# Tuning a nanobody against the active-site face of thioredoxin

## The surface the binder covers

The target is thioredoxin from a Thermoplasmatota archaeon, a small protein whose Trp-Cys-Ser-Pro-Cys motif belongs to the well-known redox-active family. The binder, a nanobody, covers a patch built mostly from loops. An exposed tryptophan sits there beside a cysteine of the motif, with an isoleucine, a glutamine and a leucine nearby and an arginine at the rim. Much of this surface is greasy, but its edges are polar or charged.

Every structure and every binding effect described here is a computed inference, not an observation.

Target sequence: MTDEELVTTVTDDDYEDILEDNECVVFDFWATWCSPCIQMDPIIEGLAEEYNDKVKFGKINIENNSEVPSRFSVQSLPSFLFFKDGEIVKKERGALSKEEFEEKLKKNFDL

Starting binder sequence: EVQLVESGGGVVQPGGSLRLSCVASRIIISRLAMAWYRQTPGNQRDWLATIMPDGNTFYADSVKGRFTVSRDNAKNTVYLQMNSLRPEDTALYYCRDFEYGYWGQGTLVTVSS

Predicted complex (target, then binder):
């Protein structure tokens, strides 16, 4: 299966490279103790598989990475930041259904 | 034996405020991530808010802007300030430590007119 690692682990040290290297990026901010974050995993993995040629999905664990959530003012979990060409185009707070998430992908990235 | 003891629950009208306390014994909370959860009958415990050892705070979307988690290291106590309470906030509220996984006994909050 080629979908292993479709959701990239992103850190304080490499997030800028991820934003530079990919036209459309979604950052998923999460923690191990955030149950609604964990419940989103199968939805995000499914969308990453479906859109792998168009959208880069990254996960940021806020337990070990303080710079990225601070820079983008992330204080609620889960949060999803949508970037196009290195710039934020949308910030979503809270869990989303697959259908809601897919609608936002299409609108924000013109898919 | 490690204990986490919640207090401060009670009955309040919609729009009201309460401050919950969680006093810890036999562990030092200043070096731990500490969290608040709540539970309604028949449901799993829902995460609400966490305060990290470095002081950073994170919230579930449903309570962001209404609830504030804080800590007093001298009293070994974590607080949850709850403002703009709604009937759906009615639940048993628990604190938890993330190093050892202990839970408190819970304190009941009832929001009704």
């Amino acid at each position: 299966m080629t979908d292993e690692e479709l959701v990239t682990t992103v850190t304080d040290d490499d997030y800028e490279d991820i934003l530079e290297d990919n036209e459309c990026v979604v950052f998923d901010f999460w923690a191990t103790w955030c149950s609604p974050c964990i419940q989103m995993d199968p939805i995000i993995e499914g969308l990453a598989e479906e859109y792998n040629d168009k959208v880069k999905f990254g996960k940021i664990n806020i337990e070990n990475n303080s710079e990225v959530p601070s820079r983008f003012s992330v204080q609620s979990l889960p949060s999803f930041l949508f970037f196009k060409d290195g710039e934020i185009v949308k910030k979503e707070r809270g869990a989303l259904s697959k259908e809601e998430f897919e609608e936002k992908l299409k609108k924000n990235f013109d898919l | 034996e490690v204990q986490l003891v919640e207090s401060g629950g009670g009955v309040v009208q919609p729009g009201g405020s309460l401050r919950l306390s969680c006093v810890a014994s036999r562990i030092i909370i200043s070096r731990l991530a500490m969290a608040w959860y709540r539970q309604t009958p028949g449901n799993q415990r829902d995460w609400l808010a966490t305060i990290m050892p470095d002081g950073n705070t994170f919230y579930a979307d449903s309570v962001k802007g209404r609830f504030t988690v804080s800590r007093d290291n001298a009293k070994n106590t974590v607080y949850l300030q709850m403002n703009s309470l709604r009937p759906e906030d009615t639940a048993l509220y628990y604190c938890r430590d993330f190093e050892y996984g202990y839970w408190g006994q819970g304190t009941l909050v009832t929001v009704s007119s």

Residues are numbered sequentially along each chain, not by an antibody scheme.

In the starting model, the binder's Trp47 rests against the target's Trp33, Cys34 and Leu77. Binder residues Thr50, in CDR2, and Phe98, in CDR3, also meet Trp33. Phe58 spans Trp33, Ile62, Gln75 and Leu77, while the backbone of its neighbour Tyr59 hydrogen-bonds with the backbone of Gln75 and Leu77. At the rim, the binder's Asp61 forms a salt bridge with the target's Arg93. Lys64 lies by Gln75 and Ser76, with its positive charge uncomfortably close to that same arginine.

Each step tests one or more substitutions on the incumbent, the best design so far. A set predicted to improve binding is carried forward; otherwise the incumbent stands.

## CDR2 beside Gln75 and Leu77

Step 1: if Phe58 to Arg and Tyr59 to Phe are introduced into the binder, binding to the target is predicted to weaken. The incumbent stands. Phe58 offers a broad nonpolar ring to Ile62 and Leu77, and arginine replaces it with a positive charge, a plausible reason for the loss. Tyr59 bonds through its backbone, so its missing hydroxyl has no obvious role. The variant's pose is too uncertain to show new contacts, and the two effects cannot be separated.

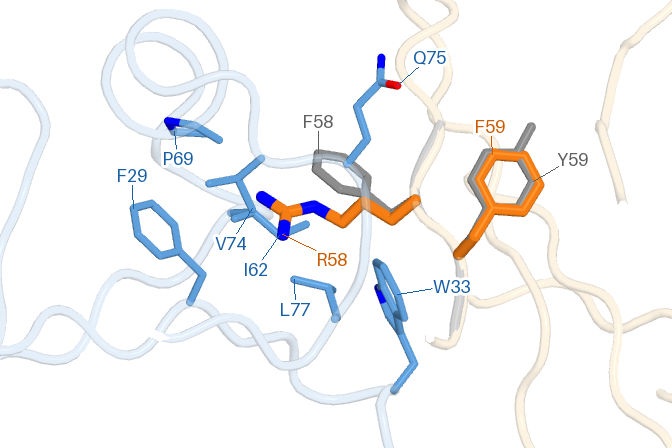
Phe58 to Arg and Tyr59 to Phe, laid onto the earlier design's pose near Ile62, Gln75 and Leu77 of the target, with old side chains gray, new ones orange and target residues blue. Here and below, any dashes link polar atoms that lie close in one sampled model; the text counts only contacts that most of the models share.

## Facing Trp33

Step 2: annotation for Phe98 to Leu, in CDR3: probably a far better binder, by prediction. Leu98 becomes part of the incumbent. Both the old and the new side chain pack against the target's Trp33, so the contacts alone do not explain so large a gain. One inference is that a smaller nonpolar group fits this spot more easily than a bulky ring.

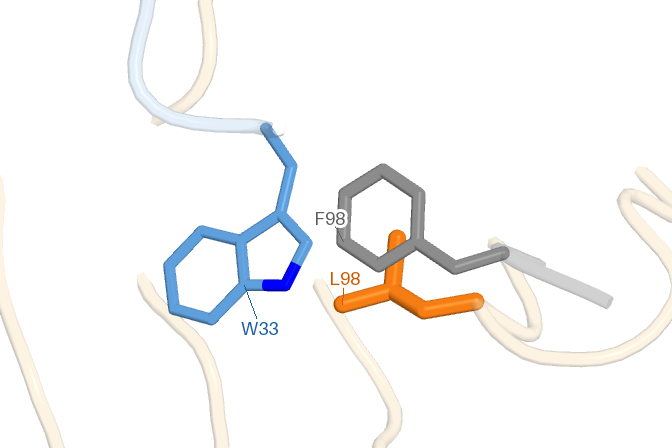
Phe98 to Leu beside the target's Trp33.

Step 3: versus the incumbent, Thr50 to Ile together with Phe58 to Tyr is predicted to bind far worse. Neither is kept. Ile50 still meets Trp33, as Thr50 does. In the incumbent, Phe58 touches Ile62, Pro69, Gln75 and Leu77; Tyr58 keeps the first three and loses Leu77. That small change hardly accounts for the size of the drop, and the pair does not show which substitution is responsible.

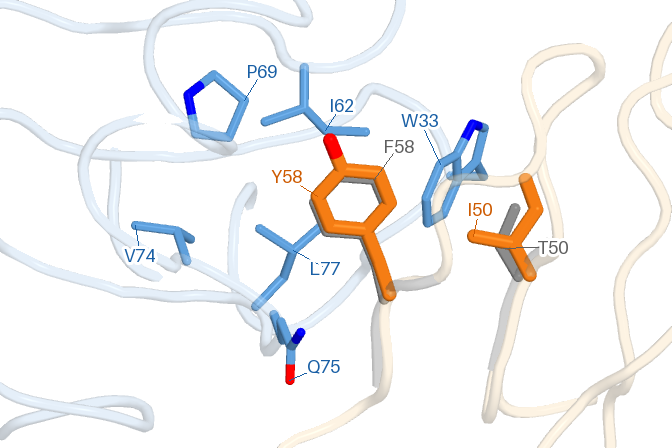
Thr50 to Ile and Phe58 to Tyr, with Trp33, Ile62, Pro69, Gln75 and Leu77 of the target.

Step 4: if Thr50 to Ile is introduced into the binder alone, binding to the target is predicted to weaken greatly. Thr50 stays. This isolates position 50: beside Leu98, isoleucine is unfavorable by itself. It still packs against Trp33, but Trp47 loses its contact with Cys34, and Asp61 no longer packs against Arg93. The likely inference is that the larger nonpolar side chain disturbs its neighbours more than it helps locally.

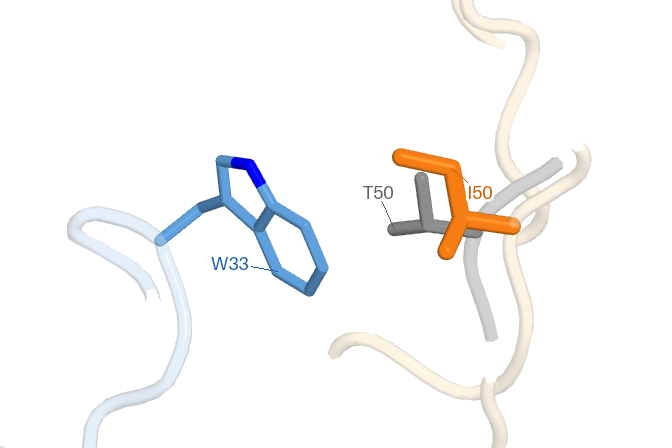
Thr50 to Ile beside the target's Trp33.

Step 5: annotation for Thr50 to Ile with Leu98 to His: probably a better binder, by prediction. Both changes enter the incumbent. Ile50 again packs against Trp33, while His98 both packs against that tryptophan and hydrogen-bonds with it. Asp61 gains a backbone-to-backbone hydrogen bond with Leu77, though its packing on Arg93 is still absent. Since step 4 has the same isoleucine without the histidine, His98 makes the difference in this setting. A side chain that is both aromatic and polar plausibly suits Trp33 better than leucine does here. Histidine without Ile50 remains untested.

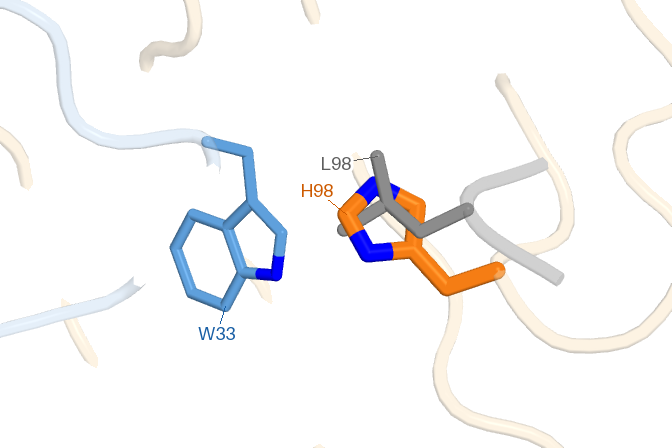
Leu98 to His beside the target's Trp33.

## CDR2 and CDR3 together

Step 6: versus the incumbent, the combination of Asp54 to Ser, Phe58 to Ile, Tyr59 to Ile and His98 to Phe is predicted to bind far worse. The incumbent stands. Asp54 only grazes the target's Ser66, whereas Phe58, the Tyr59 backbone and His98 all make fuller contacts. Phenylalanine has no polar side-chain group to replace histidine's hydrogen bond with Trp33, which may contribute. No trustworthy arrangement emerges for the variant, and the blame cannot be divided among four changes.

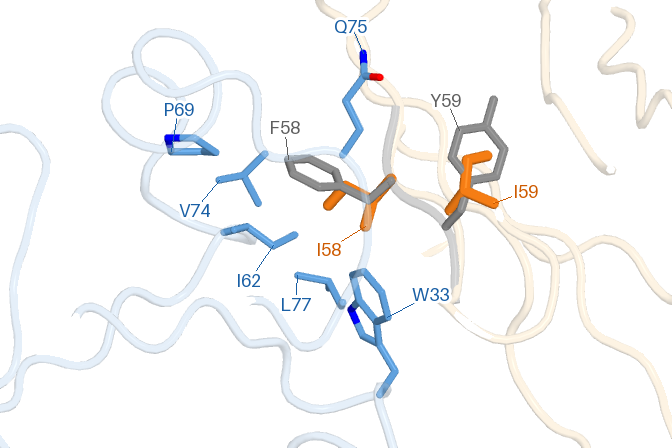
Phe58 to Ile and Tyr59 to Ile, laid onto the earlier design's pose near Trp33, Ile62, Pro69, Gln75 and Leu77 of the target.

Step 7: if Glu99 to Lys is introduced into the binder, binding to the target is predicted to stay about the same. Glu99 is therefore retained. This CDR3 residue has no lasting contact with the target, and neither does its replacement. Reversing the charge probably matters little because the side chain is not engaged with the surface.

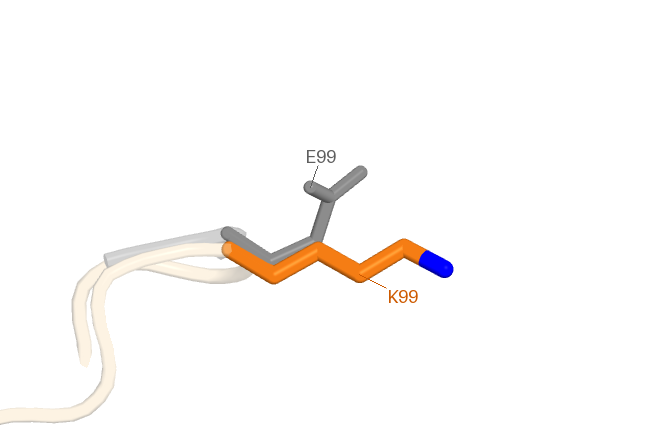
Glu99 to Lys in CDR3, with no target residue close enough to be drawn.

Step 8: annotation for Ile50 to Asp with His98 to Asp: probably a far worse binder, by prediction. Neither is adopted. Ile50 and His98 both pack against Trp33, and His98 also hydrogen-bonds with it. Two aspartates would put negative charges against a largely nonpolar, aromatic side chain, a likely mismatch. The model gives no dependable view of the altered interface, and the pair leaves the individual contributions unknown.

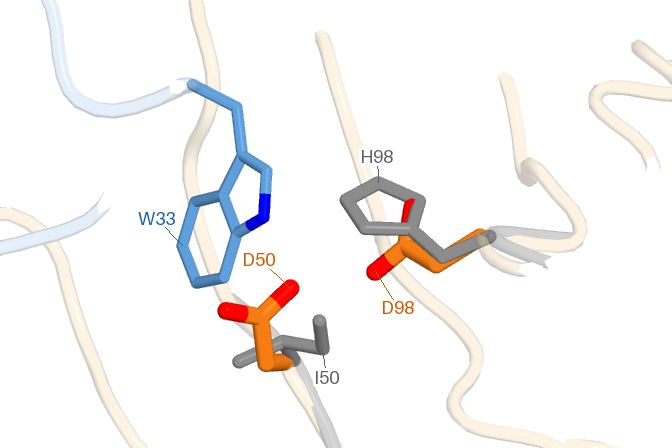
Ile50 to Asp and His98 to Asp, laid onto the earlier design's pose beside the target's Trp33.

Step 9: versus the incumbent, Ile50 to Met, Asn56 to Ser, Phe58 to Ile and Tyr59 to Thr together are predicted to bind far worse. None is retained. Ile50 meets Trp33, Asn56 comes only lightly near Ser66 and Ser70, and Phe58 packs on Ile62, Pro69 and Gln75. Replacing Phe58 with isoleucine removes an aromatic ring from that last group, one possible cause among several. The resulting contacts cannot be read with confidence.

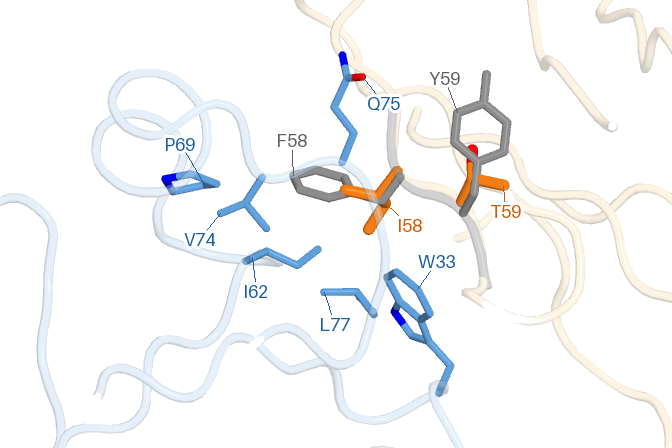
Phe58 to Ile and Tyr59 to Thr, laid onto the earlier design's pose near Ile62, Pro69, Gln75 and Leu77 of the target.

Step 10: if Arg31 to Ser, Met52 to Leu, His98 to Tyr and Glu99 to Lys are introduced into the binder, binding to the target is predicted to weaken greatly. The incumbent is unchanged. Arg31, in CDR1, and Glu99 have no stable target contact, and Met52 lies only at the fringe of Ile62 and Glu63. His98 is the one closely engaged residue, and tyrosine's greater bulk may suit its place beside Trp33 poorly. The new pose is unresolved, so this remains a suggestion.

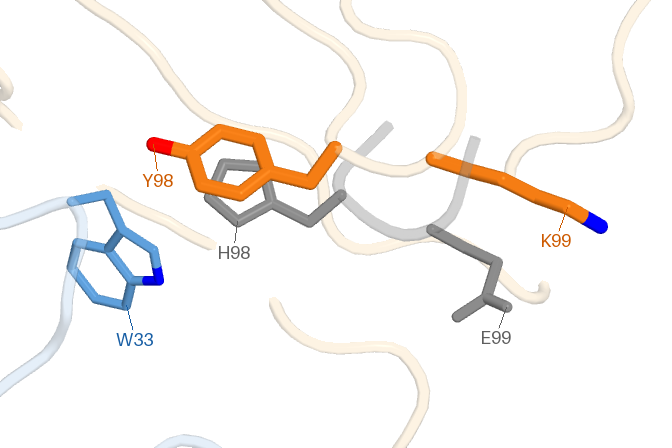
His98 to Tyr and Glu99 to Lys, with the target's Trp33.

Step 11: annotation for Ile50 to Thr, Met52 to Leu, Phe58 to Tyr and His98 to Phe: probably a far worse binder, by prediction. All four are set aside. Positions 50 and 98 return to their starting residues, and phenylalanine again cannot supply histidine's side-chain hydrogen bond with Trp33. That loss is a reasonable partial explanation, but the changes at 52 and 58 are mixed in, and the predicted interface is too unsettled to compare.

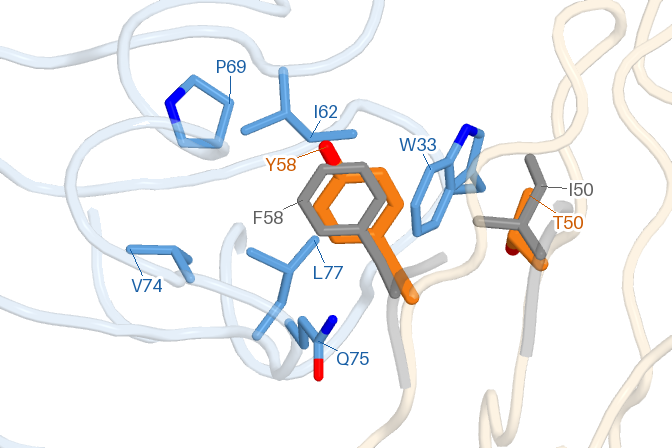
Ile50 to Thr and Phe58 to Tyr, with Trp33, Ile62, Pro69, Gln75 and Leu77 of the target.

## Near Ile62 and Glu63

Step 12: versus the incumbent, Ile50 to Leu with Met52 to Trp is predicted to bind far worse. Ile50 and Met52 remain. Leucine has the same size and nonpolar character as isoleucine, differing only in branching, while tryptophan is much bulkier than methionine. Crowding around position 52 is therefore a plausible cause, but the pair does not prove it, and no reliable new contacts are available.

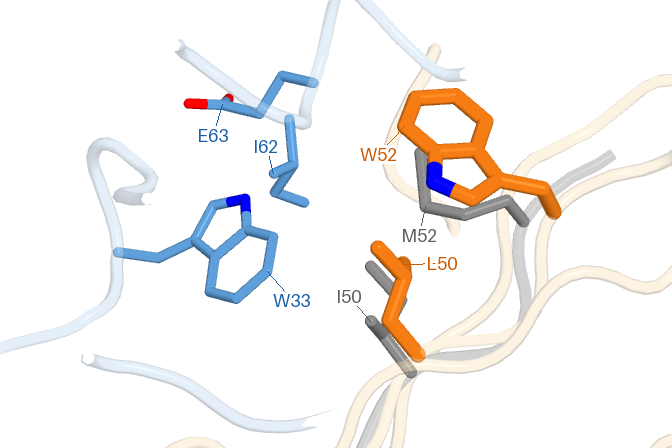
Ile50 to Leu and Met52 to Trp, with Trp33, Ile62 and Glu63 of the target.

Step 13: if Met52 to Thr is introduced into the binder alone, binding to the target is predicted to weaken greatly. Met52 stays. Its light touch on Ile62 and Glu63 disappears with threonine, which is shorter and more polar. Losing nonpolar reach may matter, yet such a faint contact does not explain the full size of the fall.

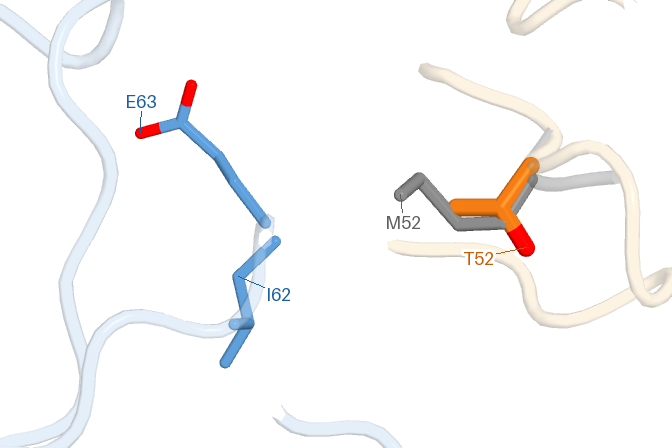
Met52 to Thr near Ile62 and Glu63 of the target.

## Along CDR2

Step 14: annotation for Asn56 to Val, Phe58 to Tyr, Tyr59 to Val and Glu99 to Lys: probably a better binder, by prediction. All four join the incumbent. Tyr58 keeps the contacts with Ile62, Pro69 and Gln75. Val59 preserves the backbone hydrogen bonds with Gln75 and Leu77 and adds packing on Ser76. Val56 loses a faint contact, and Lys99 remains unengaged. Nearby, Asp61 and Lys64 now pack on Arg93, though Lys64 leaves Gln75. The added contacts may help, but the gain belongs to the set, not to any one member.

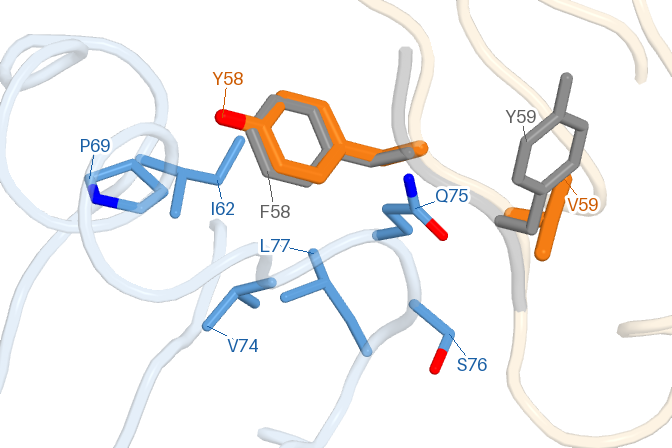
Phe58 to Tyr and Tyr59 to Val, with Ile62, Pro69, Gln75, Ser76 and Leu77 of the target.

Step 15: versus the incumbent, Ile50 to Trp is predicted to bind far worse. Ile50 is kept. It already packs against the target's Trp33, and tryptophan is nonpolar enough to do likewise, but it is far larger. Overcrowding is the likely inference, although the variant yields no clear pose to confirm it.

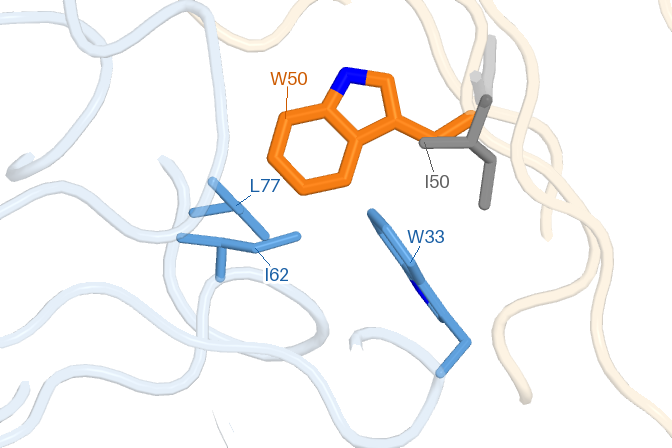
Ile50 to Trp, with Trp33, Ile62 and Leu77 of the target.

Step 16: if Tyr58 to Val is introduced into the binder, binding to the target is predicted to weaken. Tyr58 stays. Valine still touches Ile62 and picks up Ser76 and Leu77, but it gives up Pro69 and Gln75. Its smaller side chain, without an aromatic ring, probably fills this site less well.

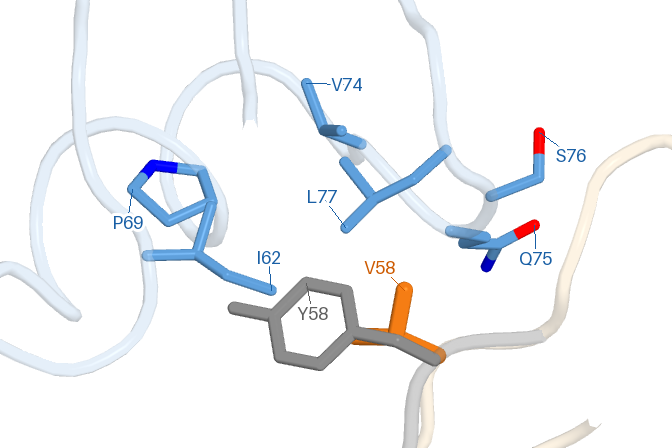
Tyr58 to Val, with Ile62, Pro69, Gln75, Ser76 and Leu77 of the target.

## The completed interface

The overall best is the design from step 14, predicted to bind far better than the starting binder. It differs by Ile50, Val56, Tyr58, Val59, His98 and Lys99.

Final binder sequence: EVQLVESGGGVVQPGGSLRLSCVASRIIISRLAMAWYRQTPGNQRDWLAIIMPDGVTYVADSVKGRFTVSRDNAKNTVYLQMNSLRPEDTALYYCRDHKYGYWGQGTLVTVSS

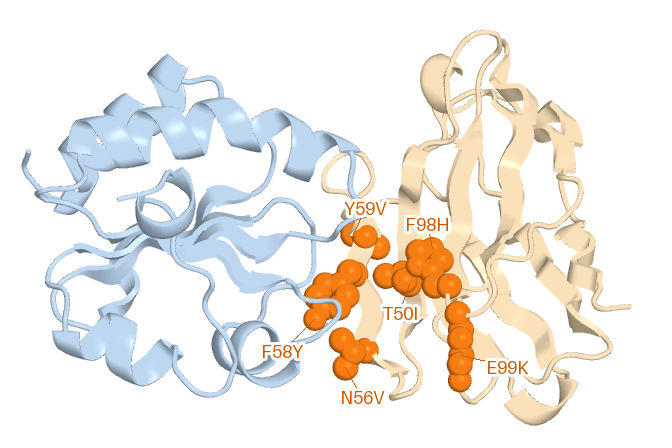
The whole final complex, with the target pale blue, the binder pale orange and the side chains that differ from the start shown as orange spheres.

## What this target wants from a binder

The predictions favor treating positions 50 and 98 as a pair facing the target's Trp33. Isoleucine at 50 is unfavorable beside Leu98 but works with His98, which adds a hydrogen bond to aromatic packing. Tryptophan at 50 is best avoided. Paired aspartates also fare badly, as do the sets that replace His98 with phenylalanine or tyrosine, though none of these isolates a single cause.

At 58, an aromatic residue looks best for Ile62, Pro69 and Gln75. Valine is worse when tested alone, and the sets containing arginine or isoleucine also lose. Phenylalanine and tyrosine both appear in good designs, but no step compares them directly.

Position 59 needs to keep its backbone paired with Gln75 and Leu77. Valine is compatible with that, although its own contribution is not isolated. Met52 deserves preservation despite its light contact, since threonine alone is strongly unfavorable. Position 99 tolerates either charge when tested alone.

Trp47 against Trp33, Cys34 and Leu77, and Asp61 beside Arg93, frame the final interface. Neither is ever substituted, so keeping them is a sensible default, not a tested rule.